# Reading a nanobody interface through its substitutions

Our target is a DUF3016 domain-containing protein from Thalassotalea euphylliae, or possibly one domain of that protein. The site we will look at is mostly helical, with a few loop residues, and the binder is a nanobody.

Here is the target sequence: MKQTTSVVITALISSTLSFSSLASSSSALSPATNKVEINWTNAEHYRDLRSTTETKQATQRRFFKEMGEYLNHLSTQLPDGYKLALEVTQVDLAGRIRFVNGQQVRIVKDIDYPNMAFSYRLTAPNGQLIKAETAQVKGKRFLLGAQHQPHKLKPFAYEKKMIEAWFDKHIVPQI

And here is the starting nanobody: EVQLVESGGGVVQPGGSLRLSCVASRITVSSINTAWYRQTPGNQRDWLATIHTDGRLNYADSVKGRFTVSRDNAKNTVYLQMNSLRPEDTALYYCRDLNNDYWGQGTLVTVSS

This is the structural model for those sequences.
């Protein structure tokens, strides 16, 4: 049998638990003490994770920090011993960078909804796998109700709202 | 659209008790997961407790043993009973429909001597 055995893939899953340093700035999240681990895989290929005012790498570092902190905040809902691990494979921020009068600006239209693709694993305190799925999360209605959320002006508010909605729908019912 | 209205906030001394109400309209509280949150100025909202459609209850460690969530289907209302209140419980309290992502307007709780 070729080295394509599923057992080898399982060992590679263990190496993902050591948490890829691709999101080196998110290493400040030290998942060893938290209920959530996030691996940002192949981030240089994310569809839209950049800004008009800093390097792509600087924007990615800020995003990983902000989203990591937000997911840790959401994880306070997880009872003791529960673990949630994400492997993020795609990020597309709300809006689109466009040229306006020779300058790049990010324009937010309703068709430019945020989206993320990731796989996740939720495990119970005894280590039993509760749920493992691949998700394509799309914040298609991200502008509805935005004016009722004063914190929408904070960094990455649309993406945070999108991930919270996913968490509430897919994780909360399992705990 | 769904509407949630919190009430029952007020000023109470440390060690006191207060019961918050979340009255829903255009949705039945037994058909949704309802959660309570609180927020202090300059901070994000902190989750406190959830009552699931099937009656399961989850509580944040900071309030476990002191706060109790209940539901009255006849009044279409979810309650948060807060006992042994502390100054750090001072906050704006929100209920939220987790299924449809609707928030109430909040009710203020102040715990001070």
């Amino acid at each position: 049998m070729k080295q394509t055995t599923s057992v080898v893939i399982t060992a590679l899953i263990s190496s993902t638990l050591s948490f890829s340093s691709l999101a080196s700035s998110s290493s400040a999240l030290s998942p060893a003490t938290n209920k959530v681990e996030i691996n940002w895989t192949n981030a240089e290929h994310y569809r839209d994770l950049r800004s008009t005012t800093e390097t792509k790498q600087a924007t990615q570092r800020r995003f990983f920090k902000e989203m990591g902190e937000y997911l840790n905040h959401l994880s306070t809902q997880l009872p003791d011993g529960y673990k949630l691990a994400l492997e993020v494979t795609q990020v597309d921020l709300a809006g689109r960078i466009r040229f306006v009068n020779g300058q790049q600006v990010r324009i937010v239209k309703d068709i430019d909804y945020p989206n993320m693709a990731f796989s996740y694993r939720l495990t119970a305190p005894n280590g039993q796998l509760i749920k493992a799925e691949t998700a394509q999360v799309k914040g298609k209605r991200f502008l509805l109700g935005a004016q009722h959320q004063p914190h929408k002006l904070k960094p990455f508010a649309y993406e945070k709202k999108m991930i919270e909605a996913w968490f509430d729908k897919h994780i909360v019912p399992q705990i | 659209e769904v509407q949630l209205v919190e009430s029952g906030g007020g000023v109470v001394q440390p060690g006191g008790s207060l019961r918050l109400s979340c009255v829903a309209s255009r949705i039945t509280v037994s058909s949704i997961n309802t959660a309570w949150y609180r927020q202090t100025p300059g901070n994000q909202r902190d989750w406190l407790a959830t009552i699931h459609t099937d009656g399961r209850l989850n509580y944040a460690d900071s309030v476990k043993g002191r706060f109790t969530v209940s539901r009255d289907n006849a009044k279409n209302t979810v309650y948060l009973q807060m006992n042994s209140l502390r100054p750090e419980d001072t906050a704006l309290y929100y209920c939220r429909d987790l299924n449809n992502d609707y928030w109430g307007q909040g009710t203020l709780v102040t715990v001070s001597s």

On the target, the site comprises Y70, H73, T76, Q77, K161, E164, D168, V172 and P173 in helices, and P79, D80 and I175 in loops. Numbering runs sequentially along each chain, without an antibody numbering scheme.

All the structures and outcomes you will meet are model predictions, and none has been checked by experiment. Each trial changes the nanobody and is compared with the reference, meaning the best design so far. Our first reference is the starting nanobody, which the model cannot place reliably on the target.

## 1. R56H/R96Q

We begin with R56H/R96Q, which is predicted to be deleterious. It replaces arginines in CDR2 and CDR3 with shorter, largely uncharged side chains. Neither design has a dependable pose, so contacts cannot tell us why.

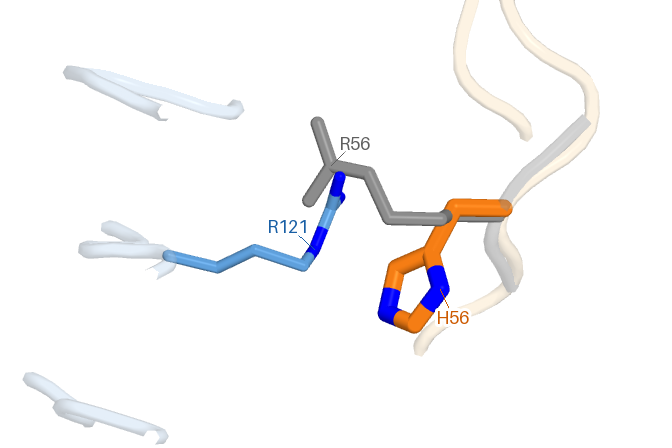
R56H near target R121, with the old binder laid onto the new pose; in close-ups the old side chain is gray, the new one orange and target residues blue. The close-ups each come from a single predicted structure, whose polar contacts are dashed; some don't hold up in repeat predictions, and the text doesn't count them.

## 2. N33S

N33S, in CDR1, is disfavored by the calculation. Serine keeps the position polar while making it smaller. The binder's placement remains uncertain, leaving no structural explanation.

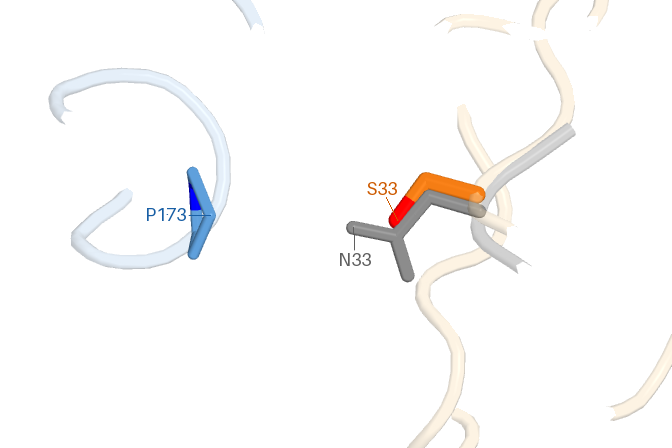
N33S, shown with target P173.

## 3. L98F

Moving to CDR3, L98F is predicted to impair binding. A flexible aliphatic side chain becomes a larger, flat ring, but without a settled pose we cannot say that bulk is the cause.

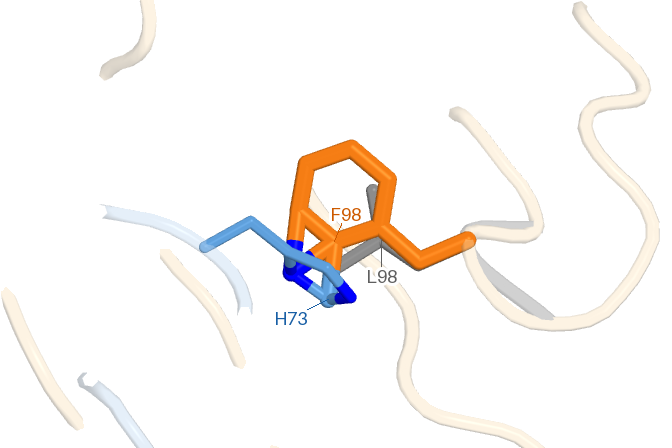
L98F near target H73, with the old binder laid onto the new pose.

## 4. N58S/R96L

The pair N58S/R96L is predicted to be deleterious. It shortens a polar side chain in CDR2 and trades a CDR3 charge for a hydrophobic group. No clear interface emerges, and we cannot separate the two effects.

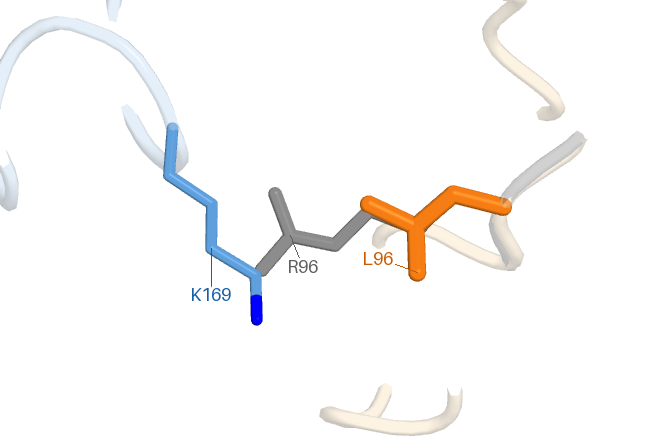
R96L near target K169, with the old binder laid onto the new pose.

## 5. R56Y/R96K

The calculation disfavors R56Y/R96K. Tyrosine removes the positive charge at binder position 56, while lysine preserves it at 96. The complex is still unresolved, and the verdict applies only to the pair.

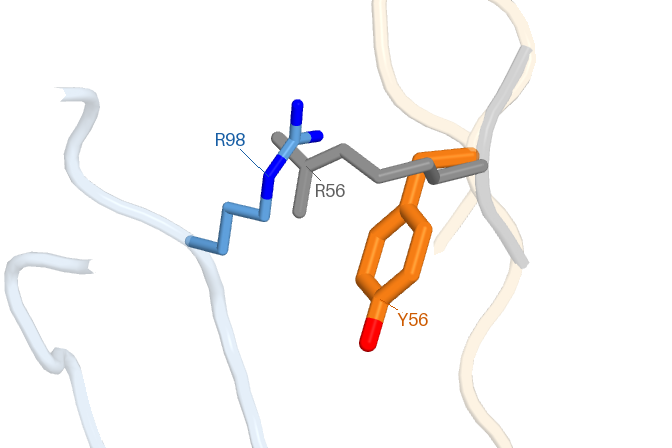
R56Y near target R98, with the old binder laid onto the new pose.

## 6. R56L

R56L, on its own, is predicted to impair binding. Leucine has neither arginine's charge nor its side-chain hydrogen-bond donors, although we have no trustworthy contacts to show which matters.

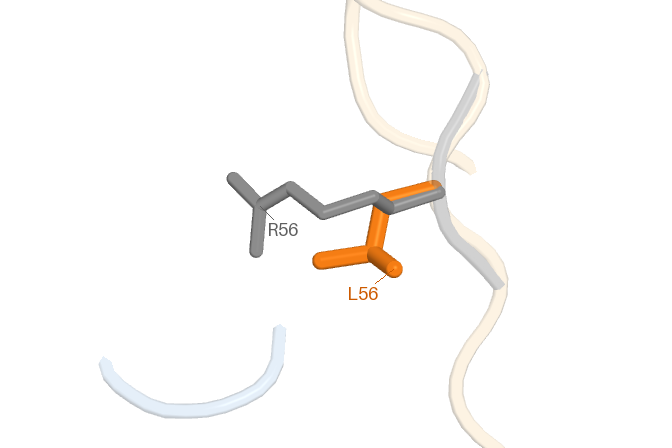
R56L, with the old binder laid onto the new pose and no target residue close enough to draw.

## 7. R96F

R96F is predicted to be deleterious. An aromatic ring replaces the CDR3 charge, and the model again finds no convincing placement that could explain the result. The starting nanobody remains our reference.

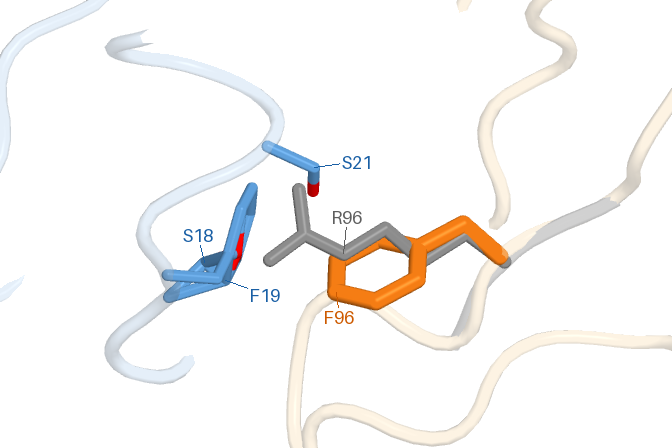
R96F near target S18, F19 and S21, with the old binder laid onto the new pose.

## 8. L98V/N99T

L98V/N99T is predicted to improve binding, and it becomes the reference. We now have a pose we can read. The binder's V98 rests against target D168, while its neighbor T99 makes no consistent contact with the target.

Both new side chains branch at the beta carbon, which restricts backbone conformations, so they may help shape CDR3. Because they arrive together, neither gets the credit alone.

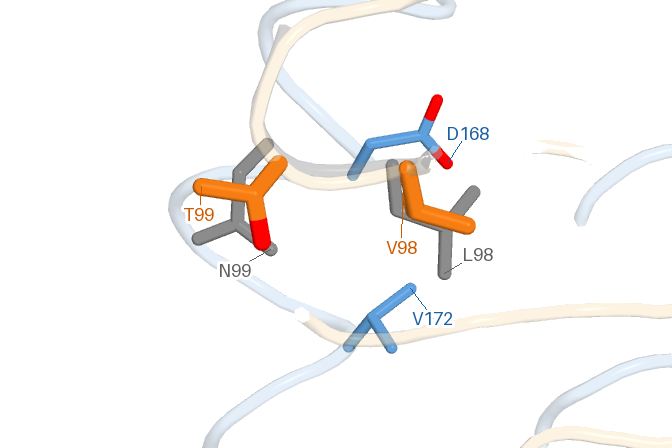
L98V/N99T, shown with target D168 and V172.

## 9. R56Y

R56Y is predicted to be strongly deleterious. In the reference, the binder's R56 hydrogen-bonds to the backbone of target P173 and I175. With tyrosine, the pose is no longer reliable. Arginine carries several donors on a long, flexible arm, and a rigid ring with one hydroxyl probably cannot reproduce that arrangement.

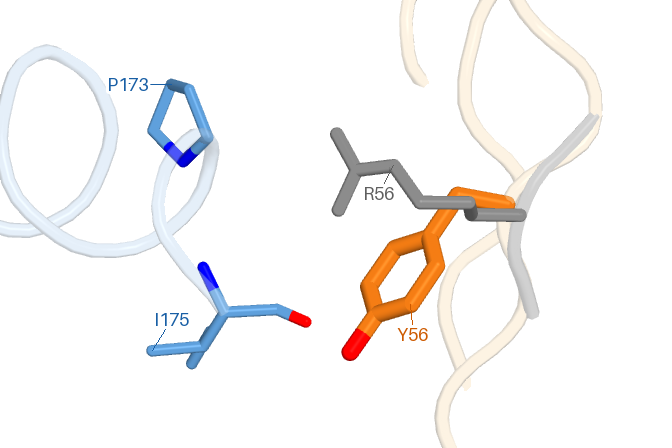
R56Y near target P173 and I175, with the variant laid onto the earlier design's pose.

## 10. V98N

The calculation strongly disfavors V98N. Valine lies against target D168, whereas asparagine leaves the binder without a defined position. You might expect an amide to suit an aspartate neighbor, but the result suggests that compact, nonpolar shape matters more here. That would also fit the earlier result with phenylalanine.

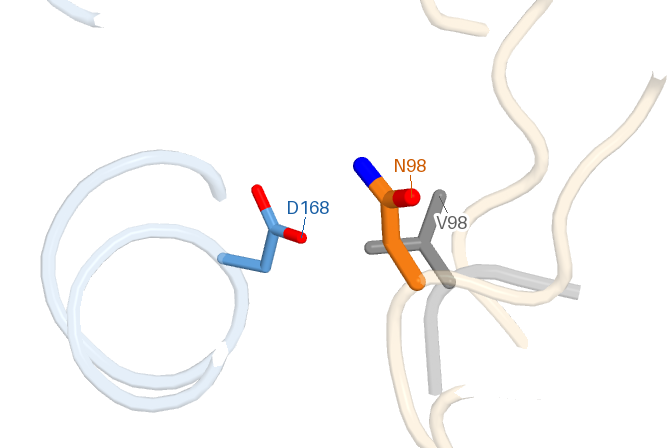
V98N, shown with target D168.

## 11. N33H

N33H is predicted to be highly beneficial, and we carry it forward. The binder's N33 has no persistent target contact; H33 sits against target P173, and the pose shifts. Aromatic rings often pair well with proline, so histidine plausibly supplies a surface that asparagine and the smaller serine lack. The repositioning may contribute too.

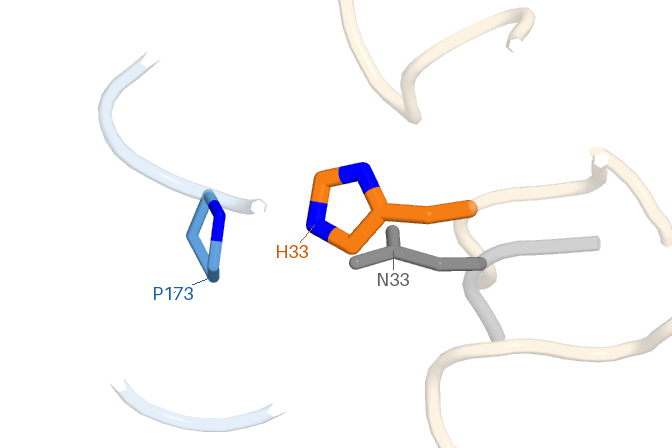
N33H, shown with target P173.

## 12. R56L

In this new background, R56L is predicted to impair binding severely. The reference still uses R56 to hydrogen-bond to the backbone of target P173 and I175. Leucine's side chain cannot make those bonds, and the model loses its confidence in the pose. The added histidine apparently cannot compensate.

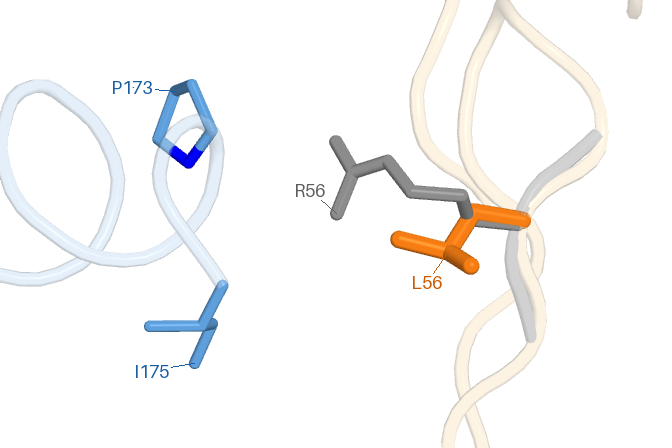
R56L near target P173 and I175, with the variant laid onto the earlier design's pose.

## 13. R96E

R96E is strongly disfavored by the calculation. The binder's R96 forms salt bridges with target E164 and D168, although it also sits close to the positive target K161. With glutamate, no stable placement is found. The likely reason is that reversing the charge turns attraction to that acidic pair into repulsion.

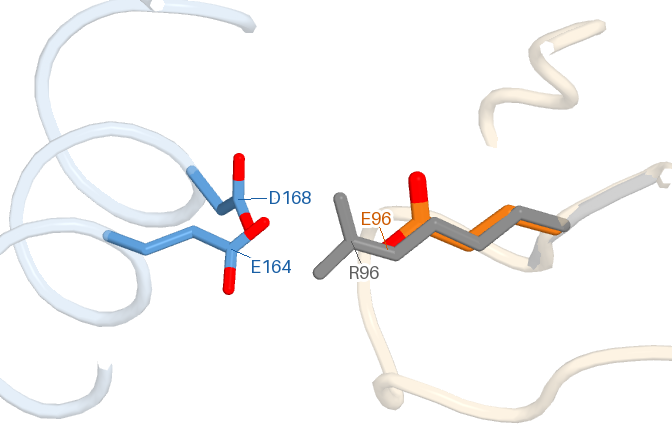
R96E near target E164 and D168, with the variant laid onto the earlier design's pose.

## 14. N58S/D101S

N58S/D101S is predicted to be highly deleterious. In the reference, N58 in CDR2 hydrogen-bonds to the backbone of target I175, and D101 in CDR3 forms a salt bridge with target K161. The variant has no dependable pose. Serine may be too short for the first interaction and lacks the charge for the second, but we cannot apportion the loss.

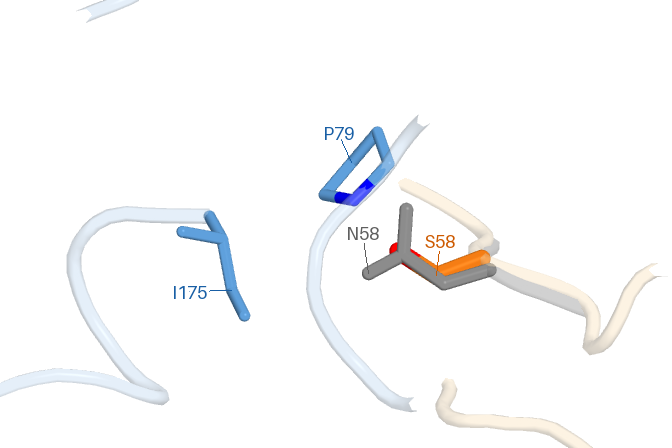
N58S, shown with target P79 and I175.

## 15. H52Y/D101S

The calculation strongly disfavors H52Y/D101S. The reference has H52, in CDR2, nestled against target V172, and D101 paired with target K161. After the substitutions, the placement becomes uncertain. Tyrosine might crowd the valine, yet D101S is shared with the previous trial and could account for both results.

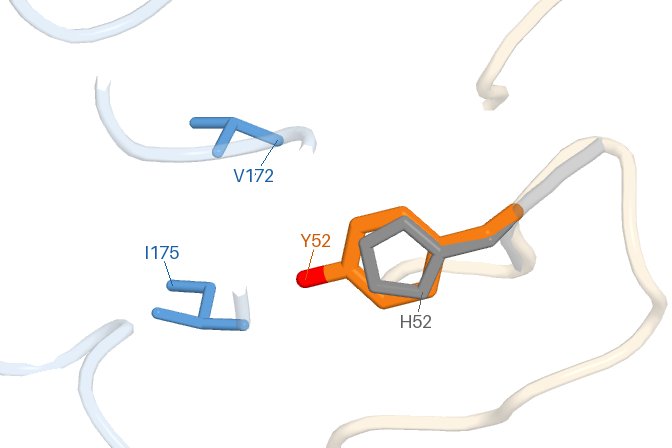
H52Y near target V172 and I175, with the variant laid onto the earlier design's pose.

## 16. T50I

T50I, in CDR2, is predicted to impair binding. Threonine only grazes target Q77, and isoleucine just brushes target V172. Meanwhile, the binder's H33 loses its contact with target P173. The larger side chain therefore seems to gain little while disturbing a useful contact nearby, and we keep threonine.

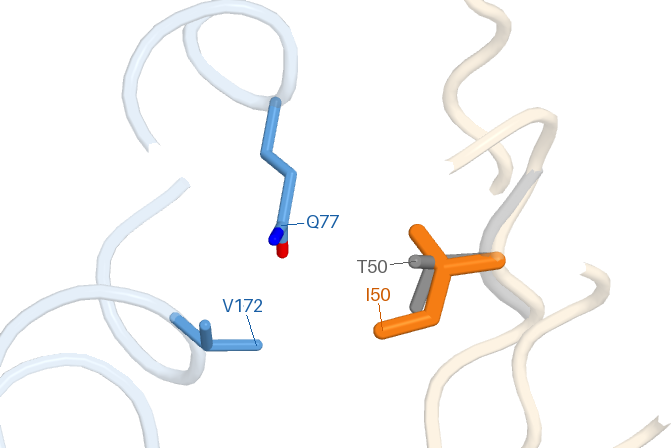
T50I, shown with target Q77 and V172.

## 17. R96K

R96K is predicted to improve binding greatly, and it becomes the reference. Lysine keeps the salt bridges with target E164 and D168, but the close approach to target K161 disappears. Elsewhere, the binder's framework Y37 gains a hydrogen bond to target Q77.

We can infer that lysine's smaller charged tip serves the acidic pair with less repulsion. Recall that this substitution was part of a disfavored pair in trial 5. There it came with R56Y, in a binder with no settled pose, so that result could not tell us its own value.

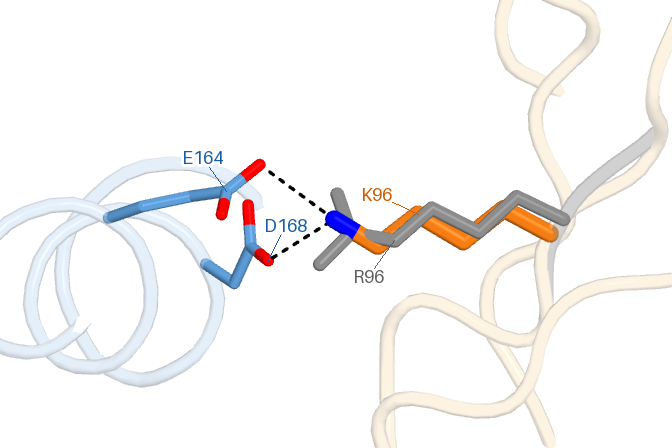
R96K, shown with target E164 and D168.

## The resulting design

The best design overall carries N33H/R96K/L98V/N99T. The calculation favors it by a wide margin over the start and models its interface with confidence.

Its sequence is: EVQLVESGGGVVQPGGSLRLSCVASRITVSSIHTAWYRQTPGNQRDWLATIHTDGRLNYADSVKGRFTVSRDNAKNTVYLQMNSLRPEDTALYYCKDVTNDYWGQGTLVTVSS

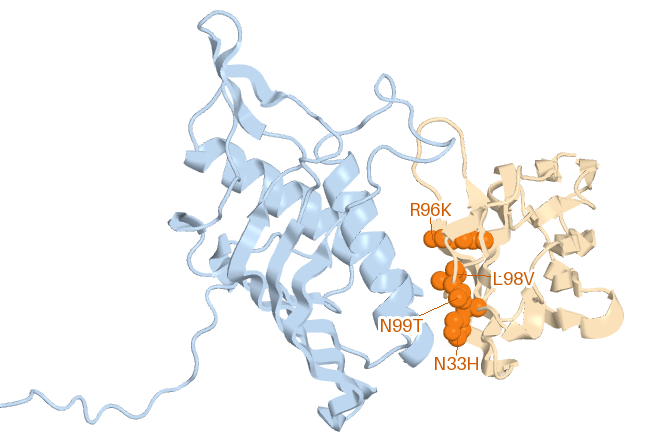
The whole final complex, with the target pale blue, the binder pale orange and side chains that differ from the start as orange spheres.

## What this target wants from a binder

At the target's charged helical patch, the predictions favor complementary charges in CDR3: lysine at 96 for target E164 and D168, and probably aspartate at 101 for target K161, though D101 also lies near the like-charged D168 and is never changed alone. Position 98 suits a compact, nonpolar valine, which ends up against target D168 and V172. T99 accompanies it without an established role of its own.

Around target V172, P173 and I175, the predictions favor rings for close contact and donors for the exposed backbone. The binder's H33 meets the proline, and R56 hydrogen-bonds to the backbone. H52 against the valine and N58 at the I175 backbone complete this region, with weaker evidence because they change only in pairs.

The framework contributes in the model too. The binder's Y37 hydrogen-bonds to target Q77, Q44 and the R45 backbone hydrogen-bond to target H73, and W47 lies across target T76 and Q77. These positions are untested, as is the binder's D61, which sits near the like-charged target D80.

The predictions argue against a negative charge at 96, asparagine or a bulky ring at 98, serine at 33 and isoleucine at 50. Most consistently, they favor keeping arginine at 56, where every variant that replaces it fares worse.